A flat beta-sheet face made largely of threonine, serine and alanine gives a binder little to grip. Its side chains are short, and its small nonpolar patches lie among hydroxyl and backbone groups that are costly to bury without a hydrogen-bond partner. This was the problem posed by the PKD domain of xanthomonalisin, from Xanthomonas sp., for a nanobody of 117 residues.

Target sequence: TNAPPVANFSVATTGLVATFTDSSTDSDGSIASHAWTFGDGSTSTATSPSHTYSAAGTYSVAETVTDNAGATSTKTSSVTVSSSGGTG

Starting nanobody: QVQLQESGGGLVQPGGSLRLSCAASGSISSFFFVGWYRQAPGKQRELVAAIFSDGKLLYADSVKGRFTISRDNAKNTVYLQMNSLKPEDTAVYYCTAFDLLLQERYWGQGTQVTVSS

Predicted starting complex, target first:
């Protein structure tokens, strides 16, 4: 079949740092590539990136994965980061 | 605004070669991937080859060993070298690129490749 991959990830935050763990799957094949947008204009092609935001806030993060047939899937999630203790 | 323009298509005999070019109006190194799809009459558009921003290559099984994708970042151009062409390679070939920040895929207008004796 030509089933697309299923993008998935989890996130952990510490202060302004978000650490992402990829859990994407493809029932009929393998994931050929990963890409991330972090909601602040930056991107990454790492499988499980760590990203440091320049300001506290809520960001829309997207992971897009591509399988061996070129089909894509994107998962988005809201990620909230804050400066530690508001000390700035 | 990104625009993609294909060239290099045409009529070729079986066993022949063609080289397709896709000129982009912006930097191709900034896309998650750039590549080529094709659509034969009565068929769905299918992947031919892609090159990702990290340098990884992807080829359809039907073209492995015969087609080679490459890029020239300085010229913002993606190439598809097609060797040992077969009648089943006859299709409109489309250049494509995927912009991660906008979550948008761009397509060229297509170039016809016809393999017939």
């Amino acid at each position: 079949t030509n089933a697309p991959p299923v993008a998935n990830f989890s996130v952990a935050t510490t202060g302004l740092v978000a650490t992402f763990t990829d859990s994407s799957t493809d029932s009929d094949g393998s994931i050929a590539s990963h890409a991330w947008t972090f909601g602040d204009g930056s991107t990454s092609t790492a499988t499980s990136p760590s990203h440091t935001y320049s300001a506290a806030g809520t960001y829309s993060v997207a992971e897009t994965v591509t399988d061996n047939a070129g089909a894509t899937s994107t998962k988005t999630s809201s990620v909230t980061v804050s400066s530690s203790g508001g000390t700035g | 605004q990104v625009q993609l323009q294909e060239s290099g298509g045409g009529l070729v005999q079986p066993g022949g070669s063609l080289r397709l070019s896709c000129a982009a109006s912006g930097s191709i190194s900034s896309f998650f991937f750039v590549g080529w799809y094709r659509q034969a009459p009565g068929k769905q558009r299918e992947l031919v080859a892609a090159i990702f921003s990290d340098g990884k290559l992807l080829y359809a099984d039907s073209v492995k060993g015969r087609f080679t994708i490459s890029r020239d970042n300085a010229k913002n151009t993606v190439y598809l070298q097609m060797n040992s062409l077969k009648p089943e390679d006859t299709a409109v070939y489309y250049c494509t690129a995927f912009d991660l920040l906008l979550q948008e895929r761009y397509w060229g207008q297509g170039t016809q490749v016809t393999v017939s004796s």

All structures and binding outcomes were computed predictions, not measurements. Residues are numbered sequentially along each chain, without an antibody numbering scheme, and every change was made in the binder.

In the starting model, the binder's Phe32 in CDR1 lay against target Ser33, His34 and Ala35. In CDR2, Phe52 covered target Ser33 and Thr66, and Leu58 met target Asn68. In CDR3, Phe98 rested on target Thr64, Leu100 on target Ala35, Thr37 and Thr43, and Leu101 on target Thr37 and Thr43, while Gln103 hydrogen-bonded to target Thr64 and Thr74. From the framework, Tyr37 bonded to the backbone of target Gly70, and Leu47 touched target Ala69. This nanobody served as the first working design.

By the model's reckoning, the Leu58Trp/Leu101Phe variant was a far weaker binder than the working design. The leucines had touched target Asn68 from CDR2 and target Thr37 and Thr43 from CDR3. With aromatic rings in their place, the nanobody could not be positioned reliably. The added bulk may have been hard to accommodate, but neither change could be blamed individually, and both were discarded.

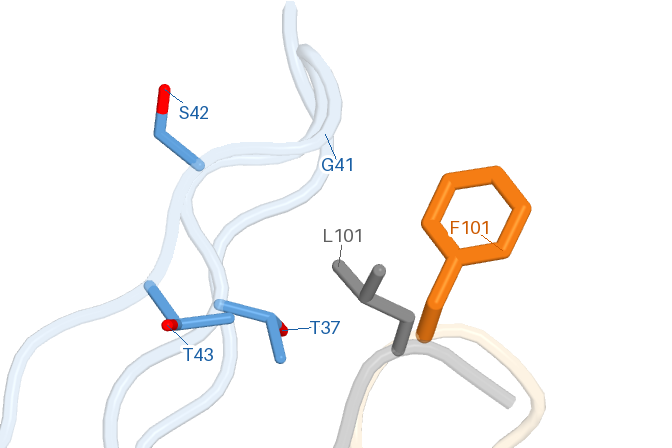
Leu101Phe beside target Thr37, Gly41, Ser42 and Thr43, with the old side chain in gray, the new one in orange and target residues in blue. Dashes in these pictures mark polar contacts in a single prediction; a bond that most other predictions lack is treated as absent in the text.

The predicted affinity of Asp54Phe/Lys56Tyr, set against the working design, came out behind. Both CDR2 residues had been peripheral, Asp54 grazing target Ser33 and Thr45, and Lys56 grazing target Ala32. Exchanging their charges for aromatic rings left no dependable model of the complex, so there were no new contacts to explain the loss. The starting sequence stayed in place.

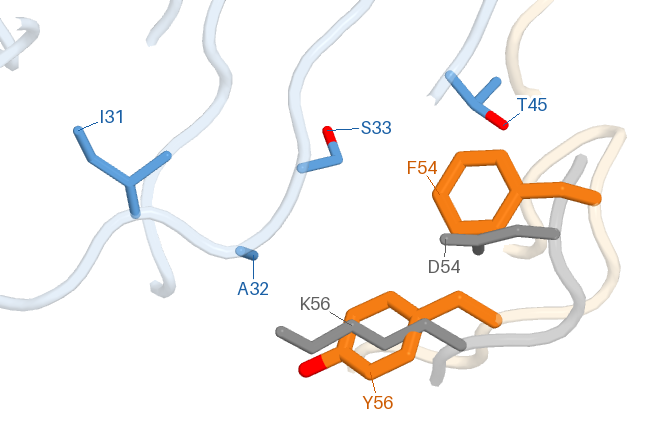
Asp54Phe/Lys56Tyr with target Ile31, Ala32, Ser33 and Thr45.

Between Phe32Leu and the working design, the advantage in computed binding went to the variant. The CDR1 phenylalanine had spanned target Ser33, His34 and Ala35, whereas leucine kept only Ala35. The smaller footprint did not itself explain the gain, although the ring may have been an imperfect match for this partly polar patch. Leu32 was carried forward.

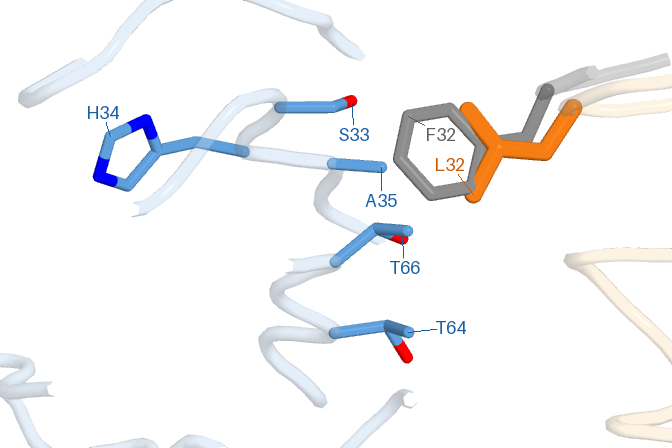
Phe32Leu with target Ser33, His34, Ala35, Thr64 and Thr66.

In models of the complex, Leu32Tyr/Leu101Tyr bound more favorably than the working design. Where Leu32 had reached only target Ala35, Tyr32 lay across target Ser33, Ala35 and Thr64, and hydrogen-bonded to the side chain and backbone of target Ser33 and to target Thr66. In CDR3, Tyr101 kept the contacts with target Thr37 and Thr43, added target Gly41, and bonded to the backbone of target Gly41 and Ser42. The binder's Asp54 also settled against target Thr45.

Tyrosine plausibly suited this surface because its ring can cover methyl groups while its hydroxyl pairs with polar neighbors. The gain could not be divided between the changes, and both entered the working design.

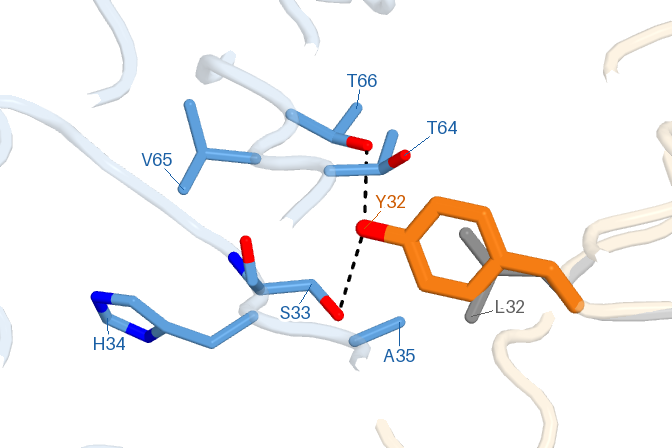
Leu32Tyr with target Ser33, His34, Ala35, Thr64, Val65 and Thr66.

With Leu100Met/Leu102Arg, the modelled association with the target seemed to deteriorate sharply. In the working design, Leu100 of CDR3 reached target Thr64 as well as Ala35, Thr37 and Thr43. Methionine lost the contact with target Thr64, and the binder's Gln103 lost its hydrogen bond to the same residue. Position 102 had no consistent contact as either leucine or arginine. Suspicion therefore fell on position 100, though an indirect effect of the new charge remained possible. Neither change was kept.

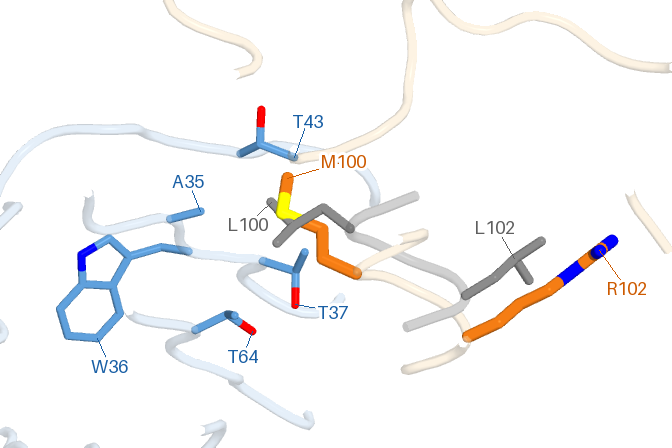
Leu100Met/Leu102Arg with target Ala35, Trp36, Thr37, Thr43 and Thr64.

For Phe52Tyr/Leu100Met, the prediction was greatly weakened binding relative to the working design. Phe52 had covered target Ser33 and Thr66, and Leu100 had bridged target Ala35, Thr37, Thr43 and Thr64, but the variant had no trustworthy placement and was dropped. Because methionine came with it, the effect of adding a hydroxyl to the CDR2 ring remained unknown.

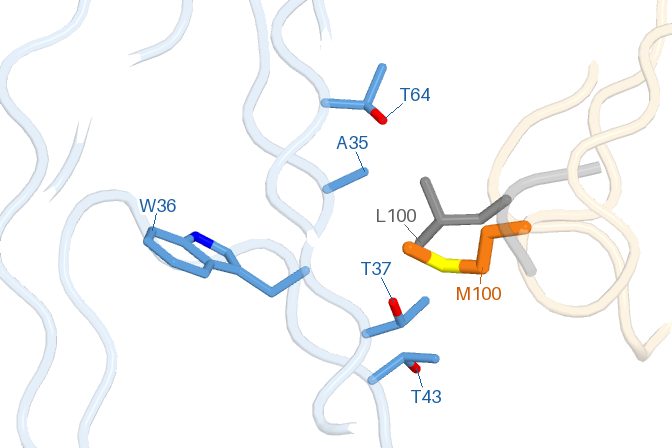
Leu100Met with target Ala35, Trp36, Thr37, Thr43 and Thr64.

The model rated Leu100Met alone a far weaker binder than the working design. Methionine again touched target Ala35, Thr37 and Thr43 but missed Thr64. Leucine's branched end may span neighboring strands better than a flexible, unbranched chain of similar size. This change was enough to cause a large predicted loss, so the preceding pairs said little about Arg102 or Tyr52 in the binder. Leu100 stayed.

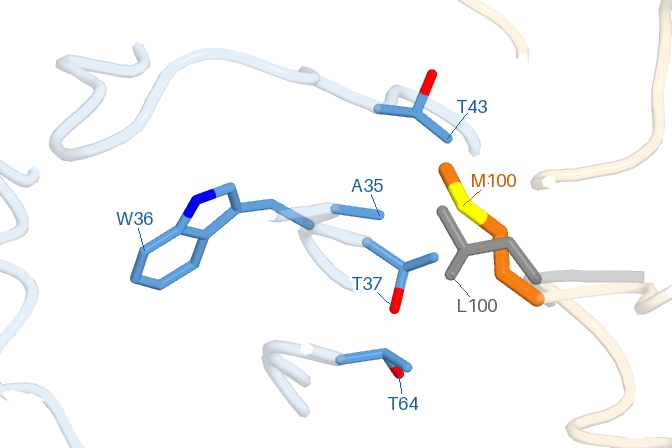
Leu100Met among target Ala35, Trp36, Thr37, Thr43 and Thr64.

Set against the working design, the computed affinity of Phe33Ile/Tyr101Asn came out ahead. In CDR1, Phe33 had only brushed target Thr66, Gly70 and Thr72, and isoleucine remained in light contact with Thr66 and Thr72. The binder's Asn101 merely skimmed target Thr37 and Thr43, giving up tyrosine's packing and its bonds to the backbone of target Gly41 and Ser42. Hydrogen bonds from binder Tyr32 to the backbone of target Ser33, and from binder Arg105 to that of target Gly70, also disappeared.

These lost contacts did not account for the improvement, and neither change could be credited separately. Both were carried forward.

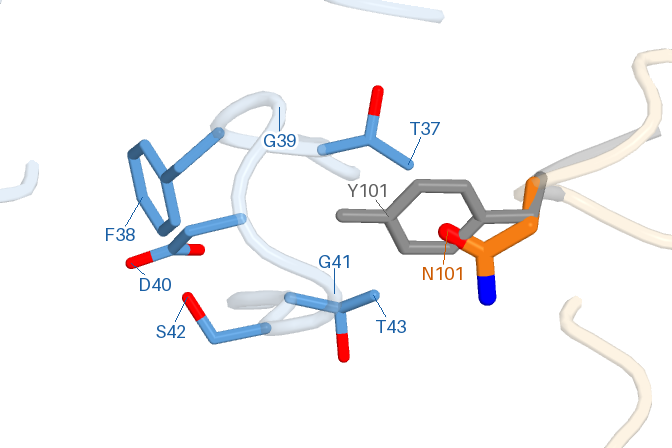
Tyr101Asn with target Thr37, Phe38, Gly39, Asp40, Gly41, Ser42 and Thr43.

When Leu100Met was compared with this updated working design, the advantage in predicted binding went to the working design. Methionine held on to target Ala35 and Thr37 but lost leucine's contacts with target Thr43 and Thr64. The penalty was milder than before, yet it again suggested that shape mattered here as well as hydrophobicity. Leucine was retained.

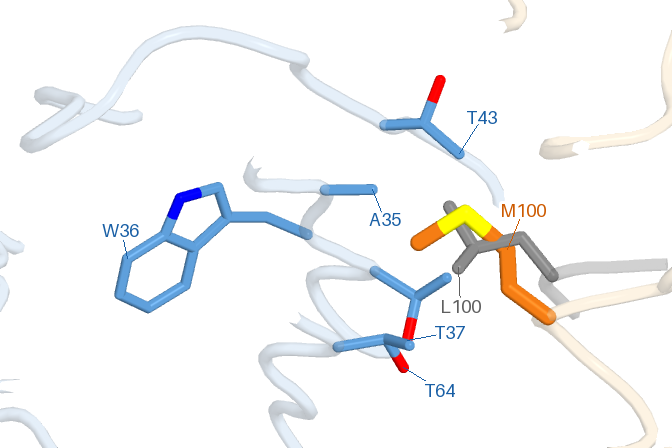
Leu100Met beside target Ala35, Trp36, Thr37, Thr43 and Thr64.

In the simulated complex, Phe52Trp bound far less favorably than the working design. The CDR2 phenylalanine had been lying across target Ala32, Ser33 and Thr66, and with tryptophan no convincing arrangement emerged. Aromatic character alone was apparently insufficient, perhaps because the larger indole could not sit in the same space without displacing its neighbors. Phe52 remained.

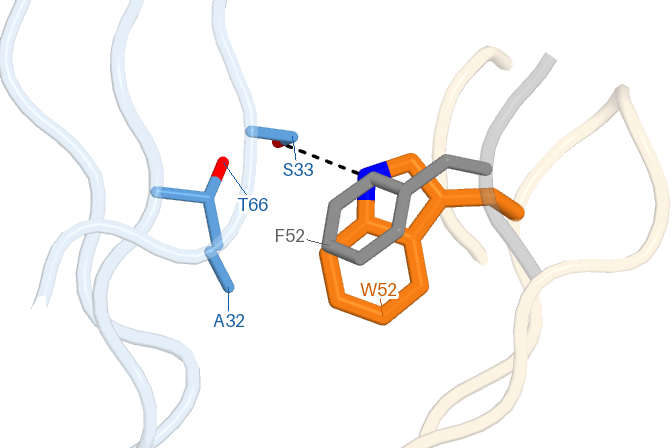
Phe52Trp with target Ala32, Ser33 and Thr66.

With Leu100Met/Asn101Leu, the predicted association appeared to fall far below that of the working design. Met100 kept target Thr37 and Thr43 but lost Ala35 and Thr64, and the binder's Leu58 lost a contact with target Ala32. At position 101, leucine pressed against target Gly41 and Thr43, a closer engagement than asparagine's. That extra packing evidently did not make up for the losses, and the pair was set aside.

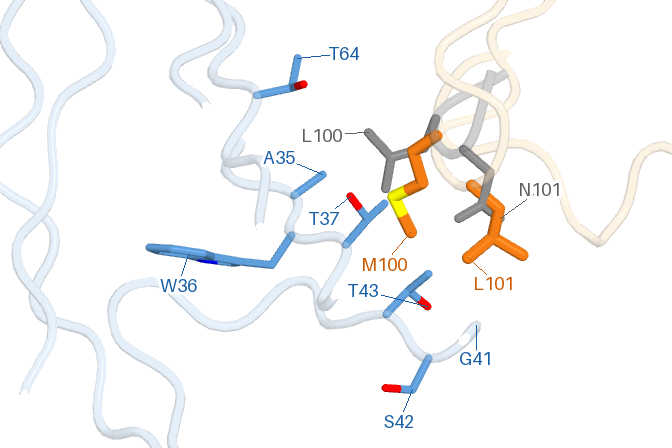
Leu100Met/Asn101Leu with target Ala35, Trp36, Thr37, Gly41, Ser42, Thr43 and Thr64.

The computed verdict on Phe52Asn/Leu58Gln was much weaker binding than the working design. In CDR2, Phe52 had covered target Ala32, Ser33 and Thr66, and Leu58 target Ala32 and Asn68. Their polar replacements made only glancing contact, Asn52 with target Thr45 and Gln58 with leucine's former partners.

The nanobody also shifted on the sheet. Its Ile33 met target Thr45, and its Tyr37 touched target Asn68 and bonded to the backbone of target Asp67. Meanwhile its Tyr32 lost the bond to target Ser33 and the packing against target Ser33 and Ala35. The nonpolar CDR2 pair may thus have helped hold CDR1 in register. Neither change was adopted.

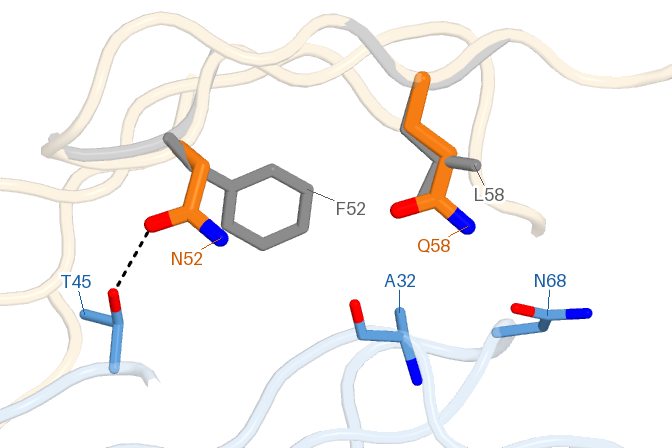
Phe52Asn/Leu58Gln with target Ala32, Thr45 and Asn68, with the old binder superimposed on the new pose.

By the model's estimate, Phe52Ile/Lys56Asn was a weaker binder than the working design. Ile52 retained target Ser33 but did not reach target Ala32 or Thr66, and the binder's Leu58 also lost target Ala32. Asn56 formed a hydrogen bond to the backbone of that alanine, which lysine had hardly touched. A likely reading was that the new bond could not replace the coverage of a flat ring, although the changes were not separated. The working design stood.

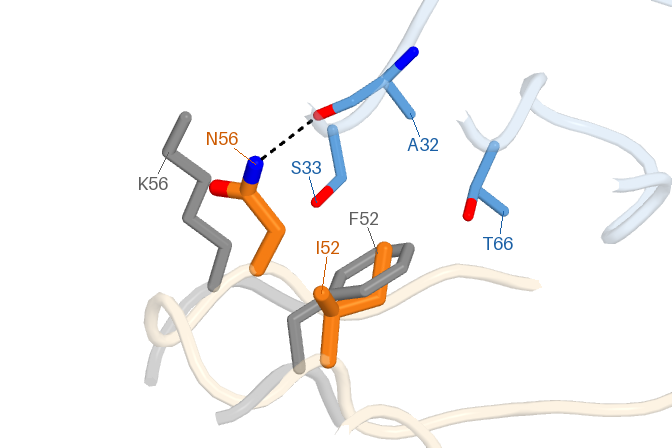
Phe52Ile/Lys56Asn with target Ala32, Ser33 and Thr66.

The expected affinity of Asn101Leu came out about even with the working design. Leucine rested on target Thr37 and Thr43, which asparagine had only skimmed, but the closer contact brought no evident benefit. This suggested a tolerant CDR3 position and pointed to methionine as the main liability in Leu100Met/Asn101Leu. Asn101 was kept.

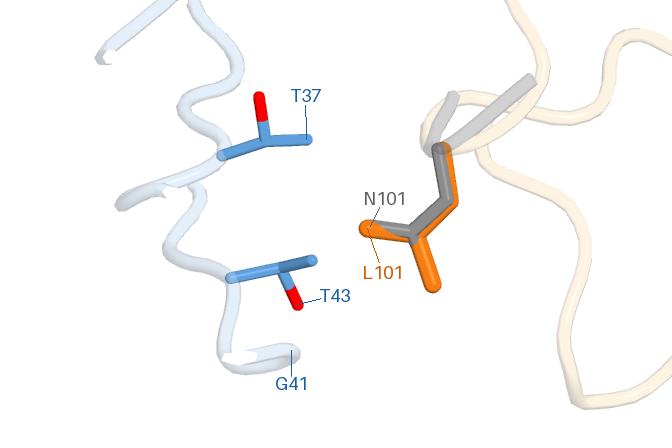
Asn101Leu with target Thr37, Gly41 and Thr43.

Between Leu58Ile/Asn101Pro and the working design, modelled binding favored the working design. Ile58 kept target Asn68 but lost target Ala32, against which the binder's Lys56 now settled. Pro101 retained only a faint contact with target Thr37. Branching closer to the backbone may have shortened the reach of position 58, or proline may have constrained CDR3 next to Leu100. The pair left this unresolved and was not carried forward.

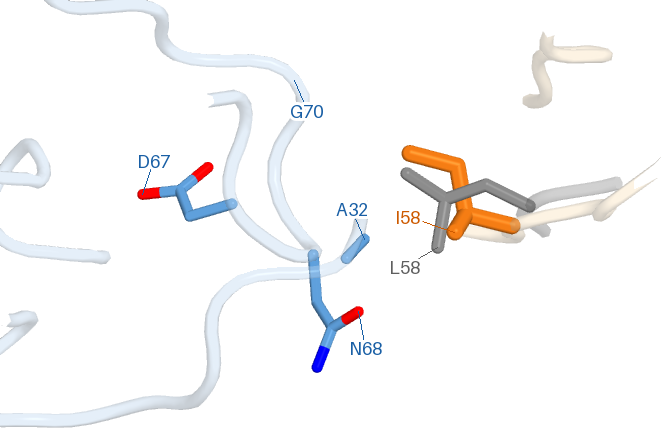
Leu58Ile with target Ala32, Asp67, Asn68 and Gly70.

In simulations with the target, Tyr32Val bound far less favorably than the working design. The CDR1 tyrosine had hydrogen-bonded to target Ser33 and Thr66 while covering target Ser33, Ala35 and Thr64. Valine has neither the reach nor the hydroxyl for that role, and the model found no reliable way to seat the variant. This single change supported the importance of Tyr32, which stayed, without distinguishing its ring from its hydroxyl.

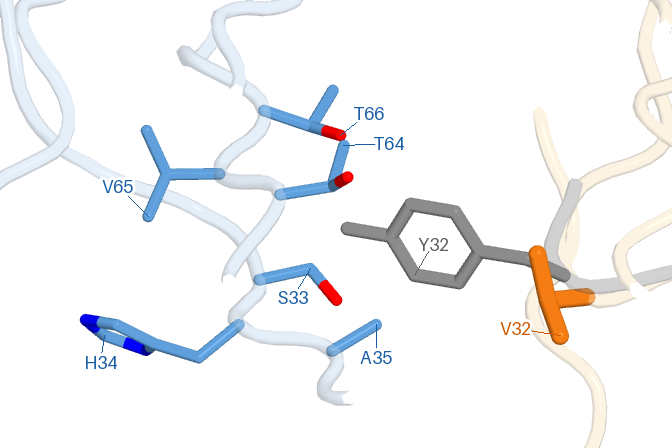
Tyr32Val with target Ser33, His34, Ala35, Thr64, Val65 and Thr66, with the variant superimposed on the earlier design's pose.

With Leu100Phe/Asn101Ser, the computed association seemed to deteriorate greatly relative to the working design. Leu100 had fitted among target Ala35, Thr37, Thr43 and Thr64, while Asn101 had made little contact. The variant's position on the target was too uncertain to interpret. Given the results with methionine, a poorly fitting ring at position 100 was the likelier cause, but serine could not be excluded. Both changes were discarded.

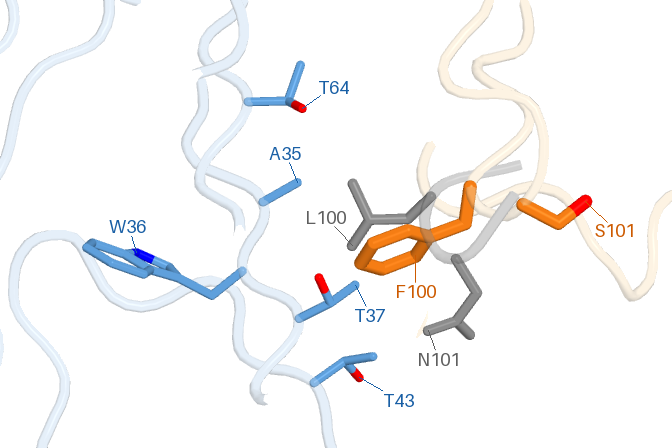
Leu100Phe/Asn101Ser with target Ala35, Trp36, Thr37, Thr43 and Thr64.

The best design overall carried Phe32Tyr/Phe33Ile/Leu101Asn relative to the start. It was predicted to bind far better than the starting nanobody, with moderate confidence in the modelled interface.

Final nanobody: QVQLQESGGGLVQPGGSLRLSCAASGSISSFYIVGWYRQAPGKQRELVAAIFSDGKLLYADSVKGRFTISRDNAKNTVYLQMNSLKPEDTAVYYCTAFDLNLQERYWGQGTQVTVSS

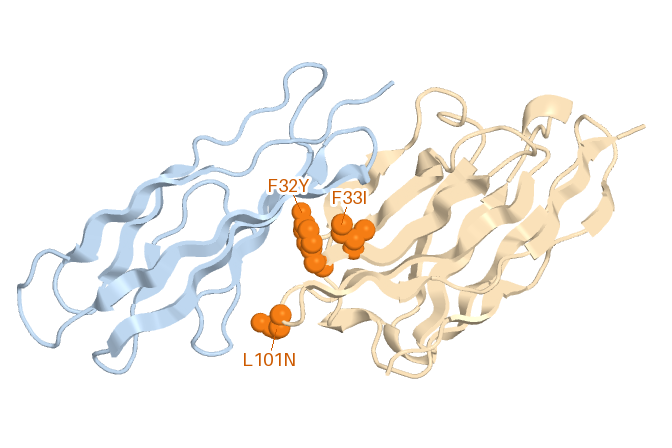
The whole final complex, with the target in pale blue, the binder in pale orange and the Phe32Tyr/Phe33Ile/Leu101Asn side chains as orange spheres.

The predictions favored a binder that covered this sheet with closely fitted side chains and offered partners to its hydroxyls. Binder position 32 did best as tyrosine, combining ring packing with hydrogen bonds to target Ser33 and Thr66. Position 52 favored phenylalanine over target Ala32, Ser33 and Thr66, and position 100 favored branched leucine among target Ala35, Thr37, Thr43 and Thr64. The binder's Leu58 also looked worth preserving, although it was only ever changed alongside another residue. Its Tyr37, Leu47, Phe98 and Gln103 supplied further contacts but were never varied, and its Asp54, resting on target Thr45, was never changed alone.

The clearest things to avoid were methionine at binder position 100, tryptophan at 52 and valine at 32. Paired changes also argued against making 52 and 58 polar together, or 54 and 56 aromatic together. Position 101 accepted asparagine or leucine about equally, so extra contact there was a poor guide to predicted binding. What the predictions most consistently rewarded was keeping the fit of the binder's Tyr32, Phe52 and Leu100 across the target's strands.